The target is the crossover junction endodeoxyribonuclease RuvC from Alphaproteobacteria.

Target sequence: MAKIILGIDPGLLHTGWAIIESAGQTRKYISSGVILPKVKDPLEVRLTRIFNEIIKVCETFRPDECAIEITFVNNNPTSTLLLGHARAAAIVAVGTKKIPIFEIQPNVIKKAITGSGHADKSQITSMLKILLPNAKPQTTDEADAIAIALAHSNIIRY

Starting nanobody, numbered sequentially along the chain: QVQLVESGGGLVQAGGSLRLSCGASGTISSIILMGWYRQASGKQRELVASINIIGIFYYADSVKGRFTISRDNAKNTVYLQMNSLKPEDTAVYYCKALIPEDDGYESYWGQGTQVTVSS

In silico complex, binder last:
Amino acid sequence: MAKIILGIDPGLLHTGWAIIESAGQTRKYISSGVILPKVKDPLEVRLTRIFNEIIKVCETFRPDECAIEITFVNNNPTSTLLLGHARAAAIVAVGTKKIPIFEIQPNVIKKAITGSGHADKSQITSMLKILLPNAKPQTTDEADAIAIALAHSNIIRY
Amino acid sequence: QVQLVESGGGLVQAGGSLRLSCGASGTISSIILMGWYRQASGKQRELVASINIIGIFYYADSVKGRFTISRDNAKNTVYLQMNSLKPEDTAVYYCKALIPEDDGYESYWGQGTQVTVSS
Repeated sequence: MAKIILGIDPGLLHTGWAIIESAGQTRKYISSGVILPKVKDPLEVRLTRIFNEIIKVCETFRPDECAIEITFVNNNPTSTLLLGHARAAAIVAVGTKKIPIFEIQPNVIKKAITGSGHADKSQITSMLKILLPNAKPQTTDEADAIAIALAHSNIIRY
Repeated sequence: QVQLVESGGGLVQAGGSLRLSCGASGTISSIILMGWYRQASGKQRELVASINIIGIFYYADSVKGRFTISRDNAKNTVYLQMNSLKPEDTAVYYCKALIPEDDGYESYWGQGTQVTVSS
């Protein structure tokens, strides 16, 4: 059976989303985009924009599953907190549609796309163009969302 | 349609060597990635080694320095040279290839070949 997979790369400045179709052994690009909350807007307005846009994506494409990258605490506490806010807005939006959410480790994403858990951004981008030639991401956040969705679709389930 | 056929498995003593081959046949425009997976009894299938169209190699930590992946593009064949084999390498080994398809790609798998390493 075909499954529709939503991938999300959350961020307060840029939130990427992507829709991939998984049917048996076939993987195909459906759609992707980026959400750009205005930097000068108050936090709650920016988070509401992320929430509302992800709702629209879910209503348009009706994904069966959602994948999001596992968040790790980094050396910048402010950027970690802001990522957490954006991530929560996206998660809540997906959750209101009762779509199951799965977390994926960064090395699993890299392996699924390039065969190597240590691939750099340019290698990932190069492979995405070959694997999904109709995908034309305009930002790295969109490309990361595509990679997240594609990697999730490749998890072997017996 | 694309078919993958593995060969070269068998029984070997610990410390020995085997060379697996995987030939791809059928209508093939290009091969984006070819790789070897293995599945030991009662365990999940795991990636062992791969090579992709842009020249990235991968080896699982457990096989680095002992296994070497290579390919012959003229024959659409990938090889896995397995040296210094250990009983822990005992598994069914599967070849996988990613082939372009319309708006994306399709994965093809071989039937598997048994590798058994005796102590």

Every structure and every effect on binding described here is predicted by computation, not measured.

## Mutant 1: I54T

The substitution I54T, in CDR2, reduces predicted binding. In the parent, Ile54 rests against Gln123 and Met127 on a target helix. Threonine keeps the branched shape of isoleucine, but it is shorter and carries a hydroxyl group, so it probably covers the nonpolar methionine less well. The mutant has no reliably modelled binding position in which to check this explanation. Ile54 is retained.

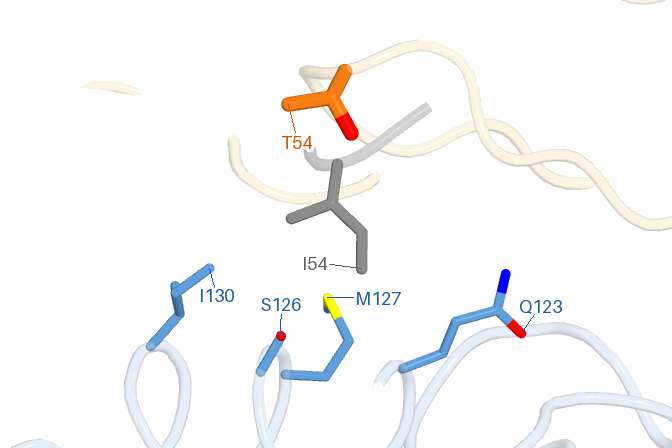
I54T overlaid on the parent's pose, with the old side chain in gray, the new one in orange, and target residues Gln123, Ser126, Met127 and Ile130 in blue. In every panel, a dashed line is a polar contact in that particular model; the text follows the consensus of the predictions, so the two can differ.

## Mutant 2: G104V

With G104V, in CDR3, predicted affinity falls sharply. The parent's Gly104 only grazes the target, near Arg27, Lys28 and the stretch from Leu131 to Pro133, and the valine mutant cannot be placed with confidence. Light contact need not mean spare room. Glycine fits tight spaces and adopts backbone angles that valine disfavors, and either property could matter here. The parent is unchanged.

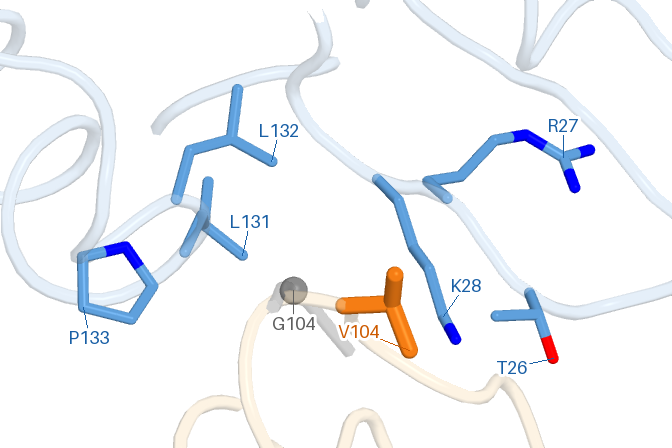
G104V superimposed on the parent's pose, beside target residues Arg27, Lys28, Leu131, Leu132 and Pro133.

## Mutant 3: I56Y

The CDR2 substitution I56Y is predicted to be strongly deleterious. Ile56 of the parent lies against the target's Thr114 and Gln123, whereas the tyrosine mutant yields no dependable complex. A long, rigid aromatic side chain may be a poor match for a site that accommodates a compact aliphatic one. Isoleucine stays.

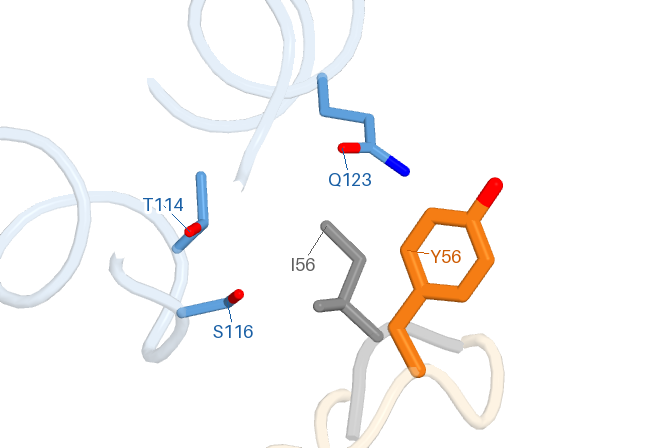
I56Y overlaid on the parent's pose, with target residues Thr114, Ser116 and Gln123.

## Mutant 4: I32L, I54L and Y58D

Combining I32L in CDR1 with I54L and Y58D in CDR2 improves predicted binding. Leu32 touches the same target residues as the isoleucine it replaces, Ile130 and Leu131. At binder position 54, the contacts shift along the target helix from Gln123 and Met127 to Ser126, Met127 and Ile130, so a hydrophobic side chain still covers this largely nonpolar surface.

The chemistry changes most at position 58. Tyrosine leans on the target's Lys111, Gly115 and Ser116, while the smaller aspartate sits against Ser116 and forms a hydrogen bond with it. Elsewhere in the binder, Ser50 gains a hydrogen bond to the backbone of target Gly115, and Ile56 loses its contact with target Thr114. Better polar pairing with this target loop may contribute, but no substitution can be credited separately. The triple mutant becomes the parent.

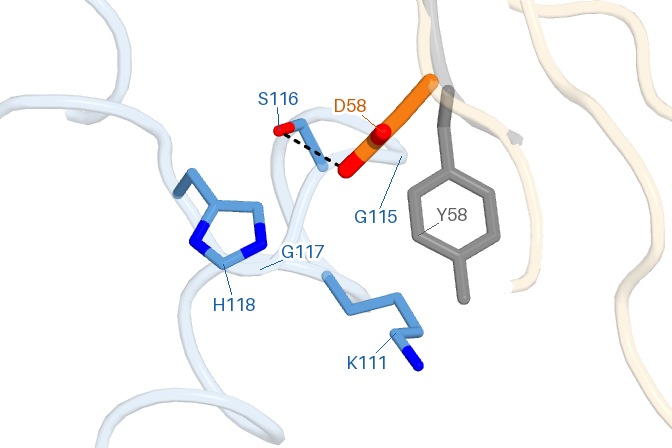
Y58D with target residues Lys111, Gly115, Ser116, Gly117 and His118.

## Mutant 5: F57N, D103G and Y105F

A mutant carrying F57N in CDR2 and D103G and Y105F in CDR3 comes out far behind in the prediction. In the parent, Asp103 forms a hydrogen bond with target Asn134. The binder's Tyr105 pairs its backbone with that of target Arg27, nestles against Arg27, Leu131 and Leu150, and hydrogen-bonds to Asn154. Phe57 of the binder makes no consistent contact with the target.

It is tempting to blame the removal of the CDR3 hydrogen-bonding groups, but the loss of Phe57 could instead disturb the nanobody's own structure. With simultaneous changes and no trustworthy bound model, this mutant cannot distinguish the two. None of its substitutions is kept.

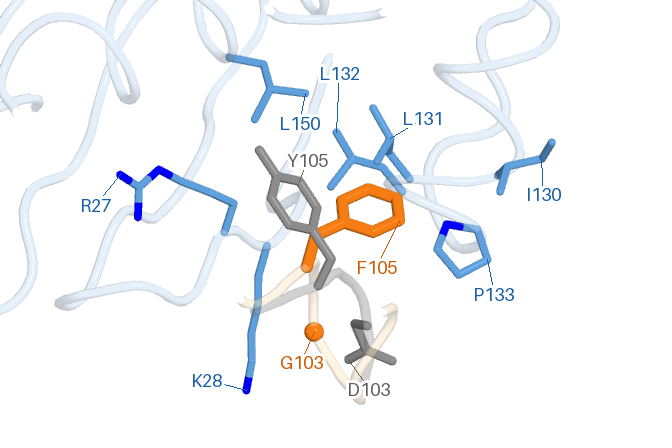
Y105F and D103G laid onto the parent's pose, near target residues Arg27, Lys28, Leu131, Pro133 and Leu150.

## Mutant 6: F57Y and D58N

Together, the CDR2 substitutions F57Y and D58N greatly reduce predicted binding. Both look conservative: one adds a hydroxyl to a ring with no steady target contact, and the other removes the charge from the aspartate that bonds to target Ser116. Yet the binder's placement becomes uncertain. The target loop may prefer a carboxylate, or binder position 57 may tolerate added polarity poorly. Phe57 and Asp58 remain.

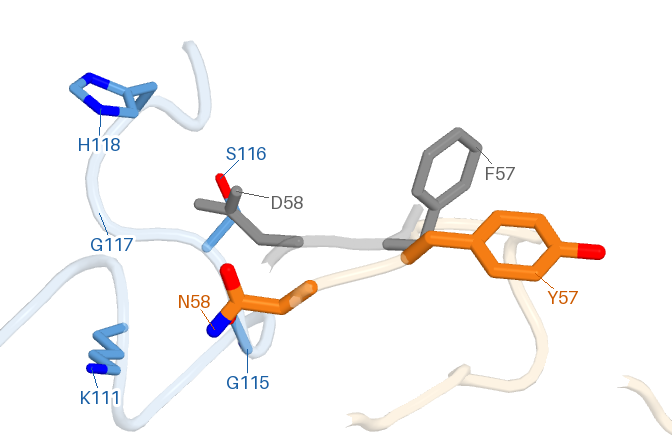
D58N and F57Y with target Lys111 and the loop from Gly115 to His118.

## Mutant 7: I56S

The I56S mutant underperforms by a wide margin in silico. Ile56 contacts target Gln123 in the parent, and no convincing complex emerges with serine in its place. Since both a larger residue, tyrosine, and a smaller one fare badly, this CDR2 position appears to need intermediate size, nonpolar character or both. The substitution is discarded.

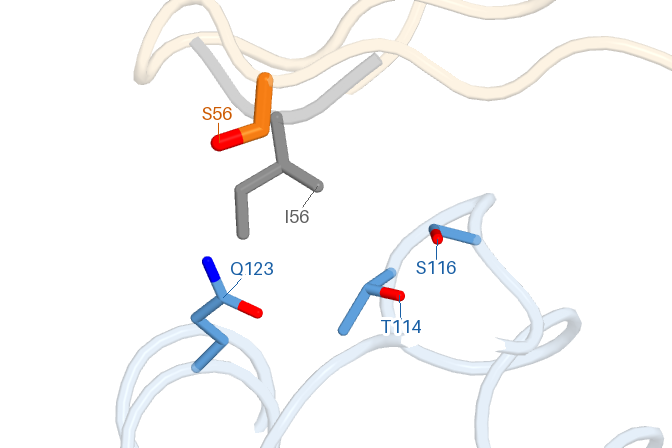
I56S superimposed on the parent's pose, beside target residues Thr114, Ser116 and Gln123.

## Mutant 8: L32F, L33F and G104D

When L32F and L33F in CDR1 are joined by G104D in CDR3, predicted affinity drops steeply. The parent's Leu32 meets target Ile130 and Leu131, its Leu33 meets target Thr114, and its Gly104 skims the surface around target Leu131. The mutant's contacts cannot be assigned reliably. The phenylalanines preserve hydrophobicity but may be too bulky, while aspartate introduces both volume and charge at a position where valine is already disfavored. Any of these could explain the loss, and the parent stands.

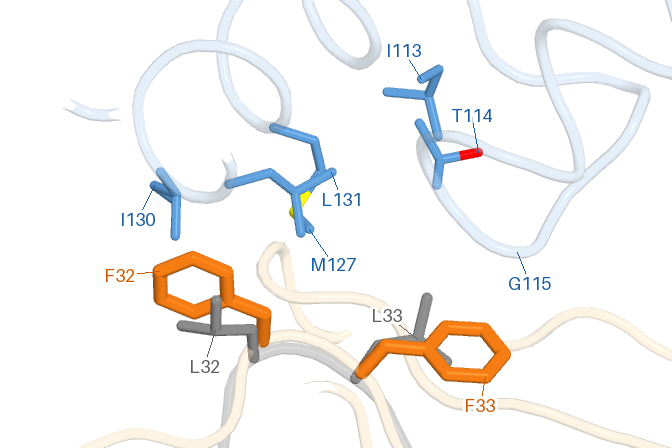
L32F and L33F overlaid on the parent's pose, with target residues Thr114, Met127, Ile130 and Leu131.

## Mutant 9: L98F and G104N

The CDR3 pair L98F and G104N is predicted to be highly deleterious. Both original residues make only glancing contact with the target, including Leu131, and the mutant has no well-defined bound arrangement. Every mutant so far that replaces Gly104 does much worse, which is consistent with a need for glycine, although the larger ring at position 98 may also contribute. Neither change is carried forward.

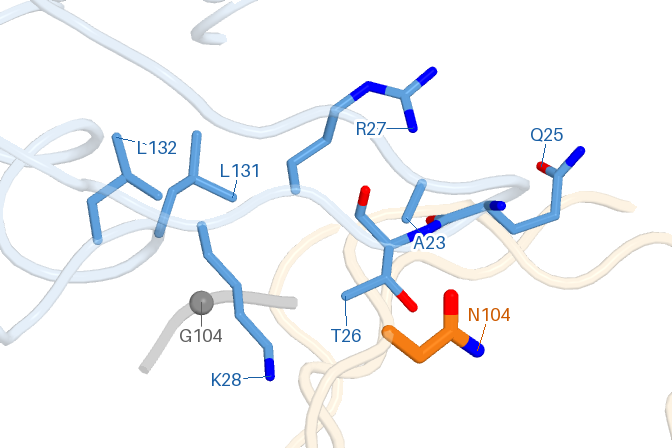
G104N laid onto the parent's pose, near target residues Gln25 to Lys28, Leu131 and Leu132.

## Mutant 10: E106F

Predicted binding is markedly reduced by E106F in CDR3. The parent's Glu106 lies against Gln25, just before a target strand, but the phenylalanine mutant finds no secure position on the target. A rigid hydrophobic ring probably suits this polar neighborhood less well than a flexible chain with a charged tip. The substitution is set aside.

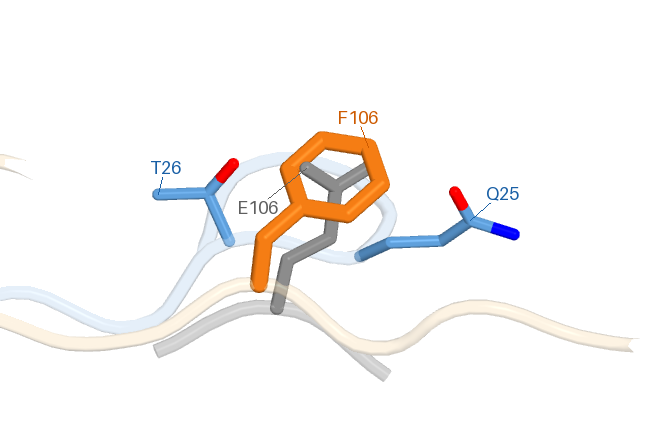
E106F with target residues Gln25 and Thr26.

## Mutant 11: L33I and E106R

With L33I in CDR1 and E106R in CDR3, predicted affinity rises. Ile33 preserves the leucine's contact with target Thr114 and also reaches Met127. Arg106 likewise keeps the contact with target Gln25 and extends to Thr26. Unchanged binder residues gain as well: Ile53 now touches target Met127, and Asp58 forms a hydrogen bond to the backbone of target Gly117.

Moving the branch point of side chain 33 may tighten the hydrophobic cluster around the methionine, and the length of arginine may let it lie along the target strand. Their separate contributions are unknown. Both enter the new parent.

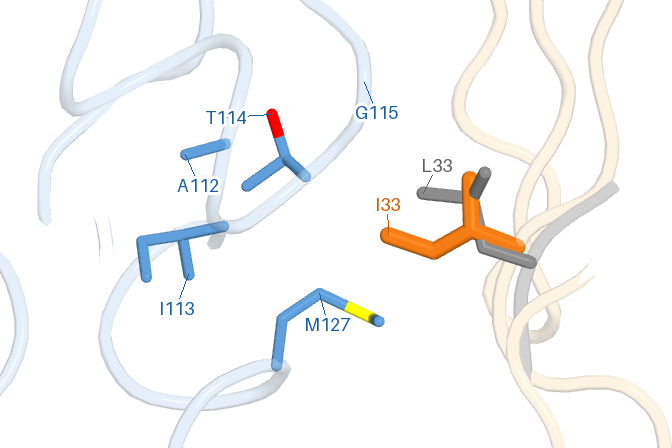
L33I with target residues Ala112 to Gly115 and Met127.

## Mutant 12: D103S

The CDR3 substitution D103S is predicted to be about neutral. Asp103 touches target Lys28 and hydrogen-bonds to Asn134, whereas serine simply rests against Asn134. Meanwhile, the binder's neighboring Asp102 forms a salt bridge with target Lys28, which may compensate for the missing bond. With no clear gain, the parent keeps Asp103.

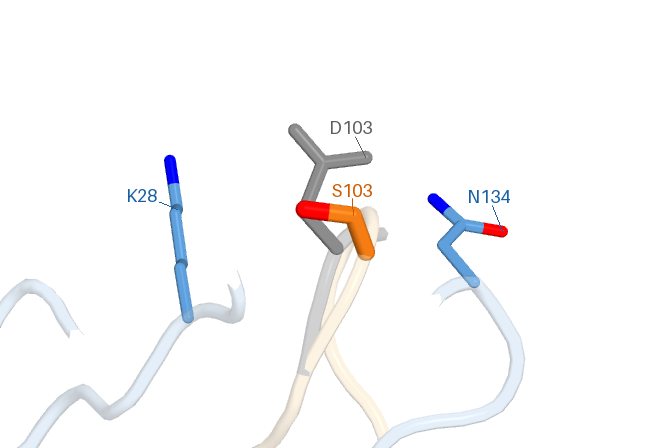
D103S with target residues Lys28 and Asn134.

## Mutant 13: S107M

The S107M mutant, altered in CDR3, comes out ahead in the prediction. Like serine, Met107 contacts target Gln25 and shares a backbone hydrogen bond with it, but its longer side chain also reaches target Arg27. The stem of an arginine is hydrocarbon, so it offers a plausible packing surface for methionine. This added contact apparently outweighs the loss of a hydrogen bond that the parent's Asp58 makes to target His118. Met107 is carried forward.

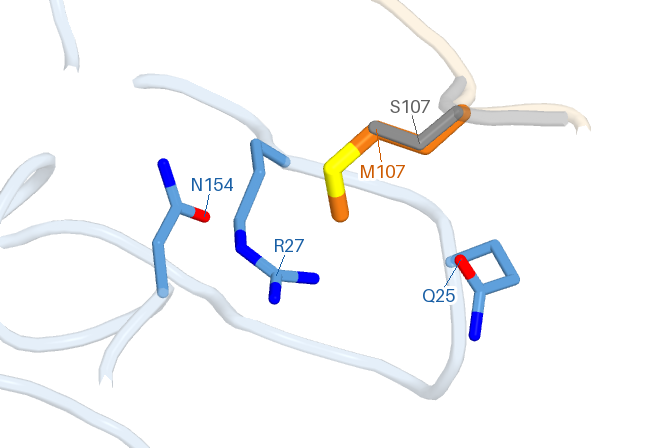
S107M with target residues Gln25, Arg27 and Asn154.

## Mutant 14: Y105N

Introducing Y105N into CDR3 causes a large fall in predicted affinity. In the parent, Tyr105 pairs with the backbone of target Arg27 and sits among Arg27, Leu131, Leu132 and Leu150. Asparagine could in principle keep the backbone bond, yet the mutant gives no credible complex. The likely reason is that a small polar amide cannot replace an aromatic ring on this leucine-rich surface. Tyr105 is retained.

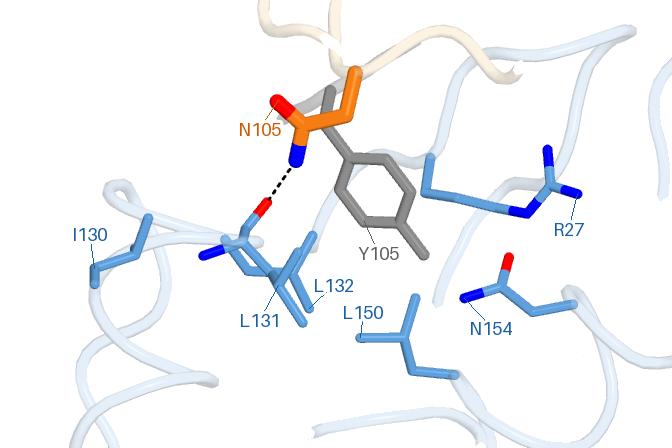
Y105N overlaid on the parent's pose, among target residues Arg27, Leu131, Leu132, Leu150 and Asn154.

## Mutant 15: D103G, Y105F and R106K

The CDR3 combination D103G, Y105F and R106K leaves predicted binding essentially unchanged. Phe105 maintains the backbone bond to target Arg27 and the packing with Arg27, Leu131 and Leu150, though not Leu132. Gly103 gives up the hydrogen bond to target Asn134 and only brushes that loop, while Lys106 contacts target Gln25 but no longer Thr26. The parent is kept.

Comparison with Y105N suggests that the ring matters more than its hydroxyl. The result also casts suspicion on F57N in mutant 5, which shares D103G and Y105F. That remains an inference, because the two mutants differ at other positions too.

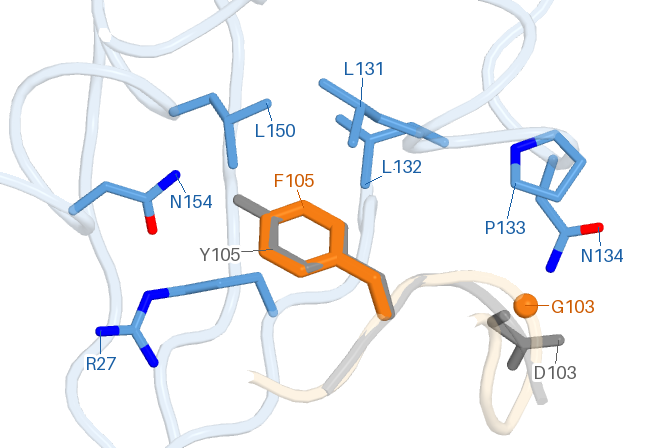
Y105F and D103G with target residues Arg27, Leu131 to Asn134, Leu150 and Asn154.

## Mutant 16: S50D

In CDR2, S50D severely reduces predicted binding. Ser50 touches target Gly115 and hydrogen-bonds to its backbone, and aspartate keeps the contact but loses the bond. A serine hydroxyl can donate a hydrogen bond, which a carboxylate cannot, and placing a charge close against the target backbone may carry a further cost. A new backbone hydrogen bond between binder Asp103 and target Tyr29 does not appear to compensate. Ser50 stays.

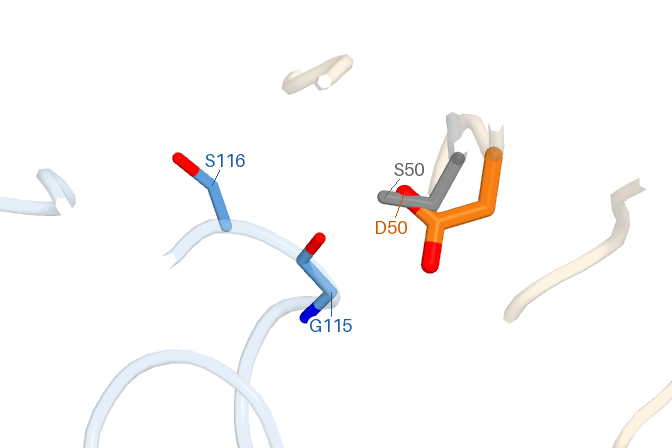
S50D with target residues Gly115 and Ser116.

## The resulting design

The best design is mutant 13, which carries I32L, L33I, I54L, Y58D, E106R and S107M. It far outperforms the starting nanobody in silico, and its interface is modelled with confidence.

Final sequence: QVQLVESGGGLVQAGGSLRLSCGASGTISSILIMGWYRQASGKQRELVASINILGIFDYADSVKGRFTISRDNAKNTVYLQMNSLKPEDTAVYYCKALIPEDDGYRMYWGQGTQVTVSS

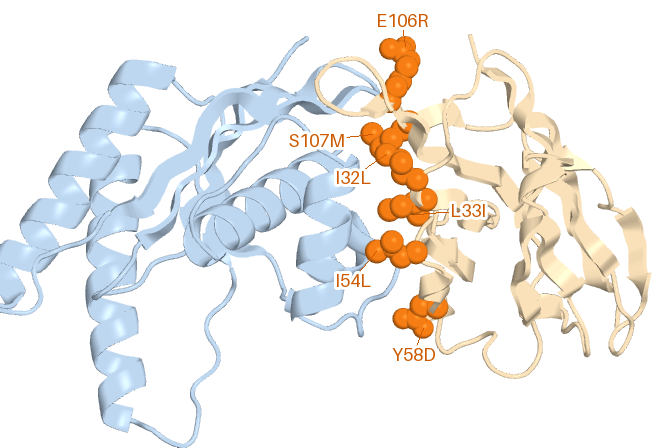
The whole final complex, with the target in pale blue, the binder in pale orange, and side chains that differ from the start as orange spheres.

## What the target asks of a binder

Around the target helix bearing Gln123, Met127, Ile130 and Leu131, the predictions favor medium-sized aliphatic side chains: the binder's Leu32, Ile33, Ile53, Leu54 and Ile56. Mutants that bring small polar or aromatic residues into this group all fall behind, although the phenylalanines at 32 and 33 are tested only in combination.

The target segment from Thr114 to Gly117 is matched by short hydrogen-bonding side chains, supplied by binder Ser50, Asn52 and Asp58. The placement of charge matters, since aspartate belongs to a favorable combination at 58 but is strongly disfavored at 50.

Along target residues Gln25 to Arg27, the favored CDR3 pairs through its backbone at positions 105 and 107. It presents an aromatic ring at 105 to the target's leucines, a long charged side chain such as arginine rather than phenylalanine at 106, and methionine at 107. Position 103 appears tolerant despite its hydrogen bond. By contrast, the predictions favor preserving the binder's Gly104 and, less certainly, Phe57, even though neither makes substantial contact with the target.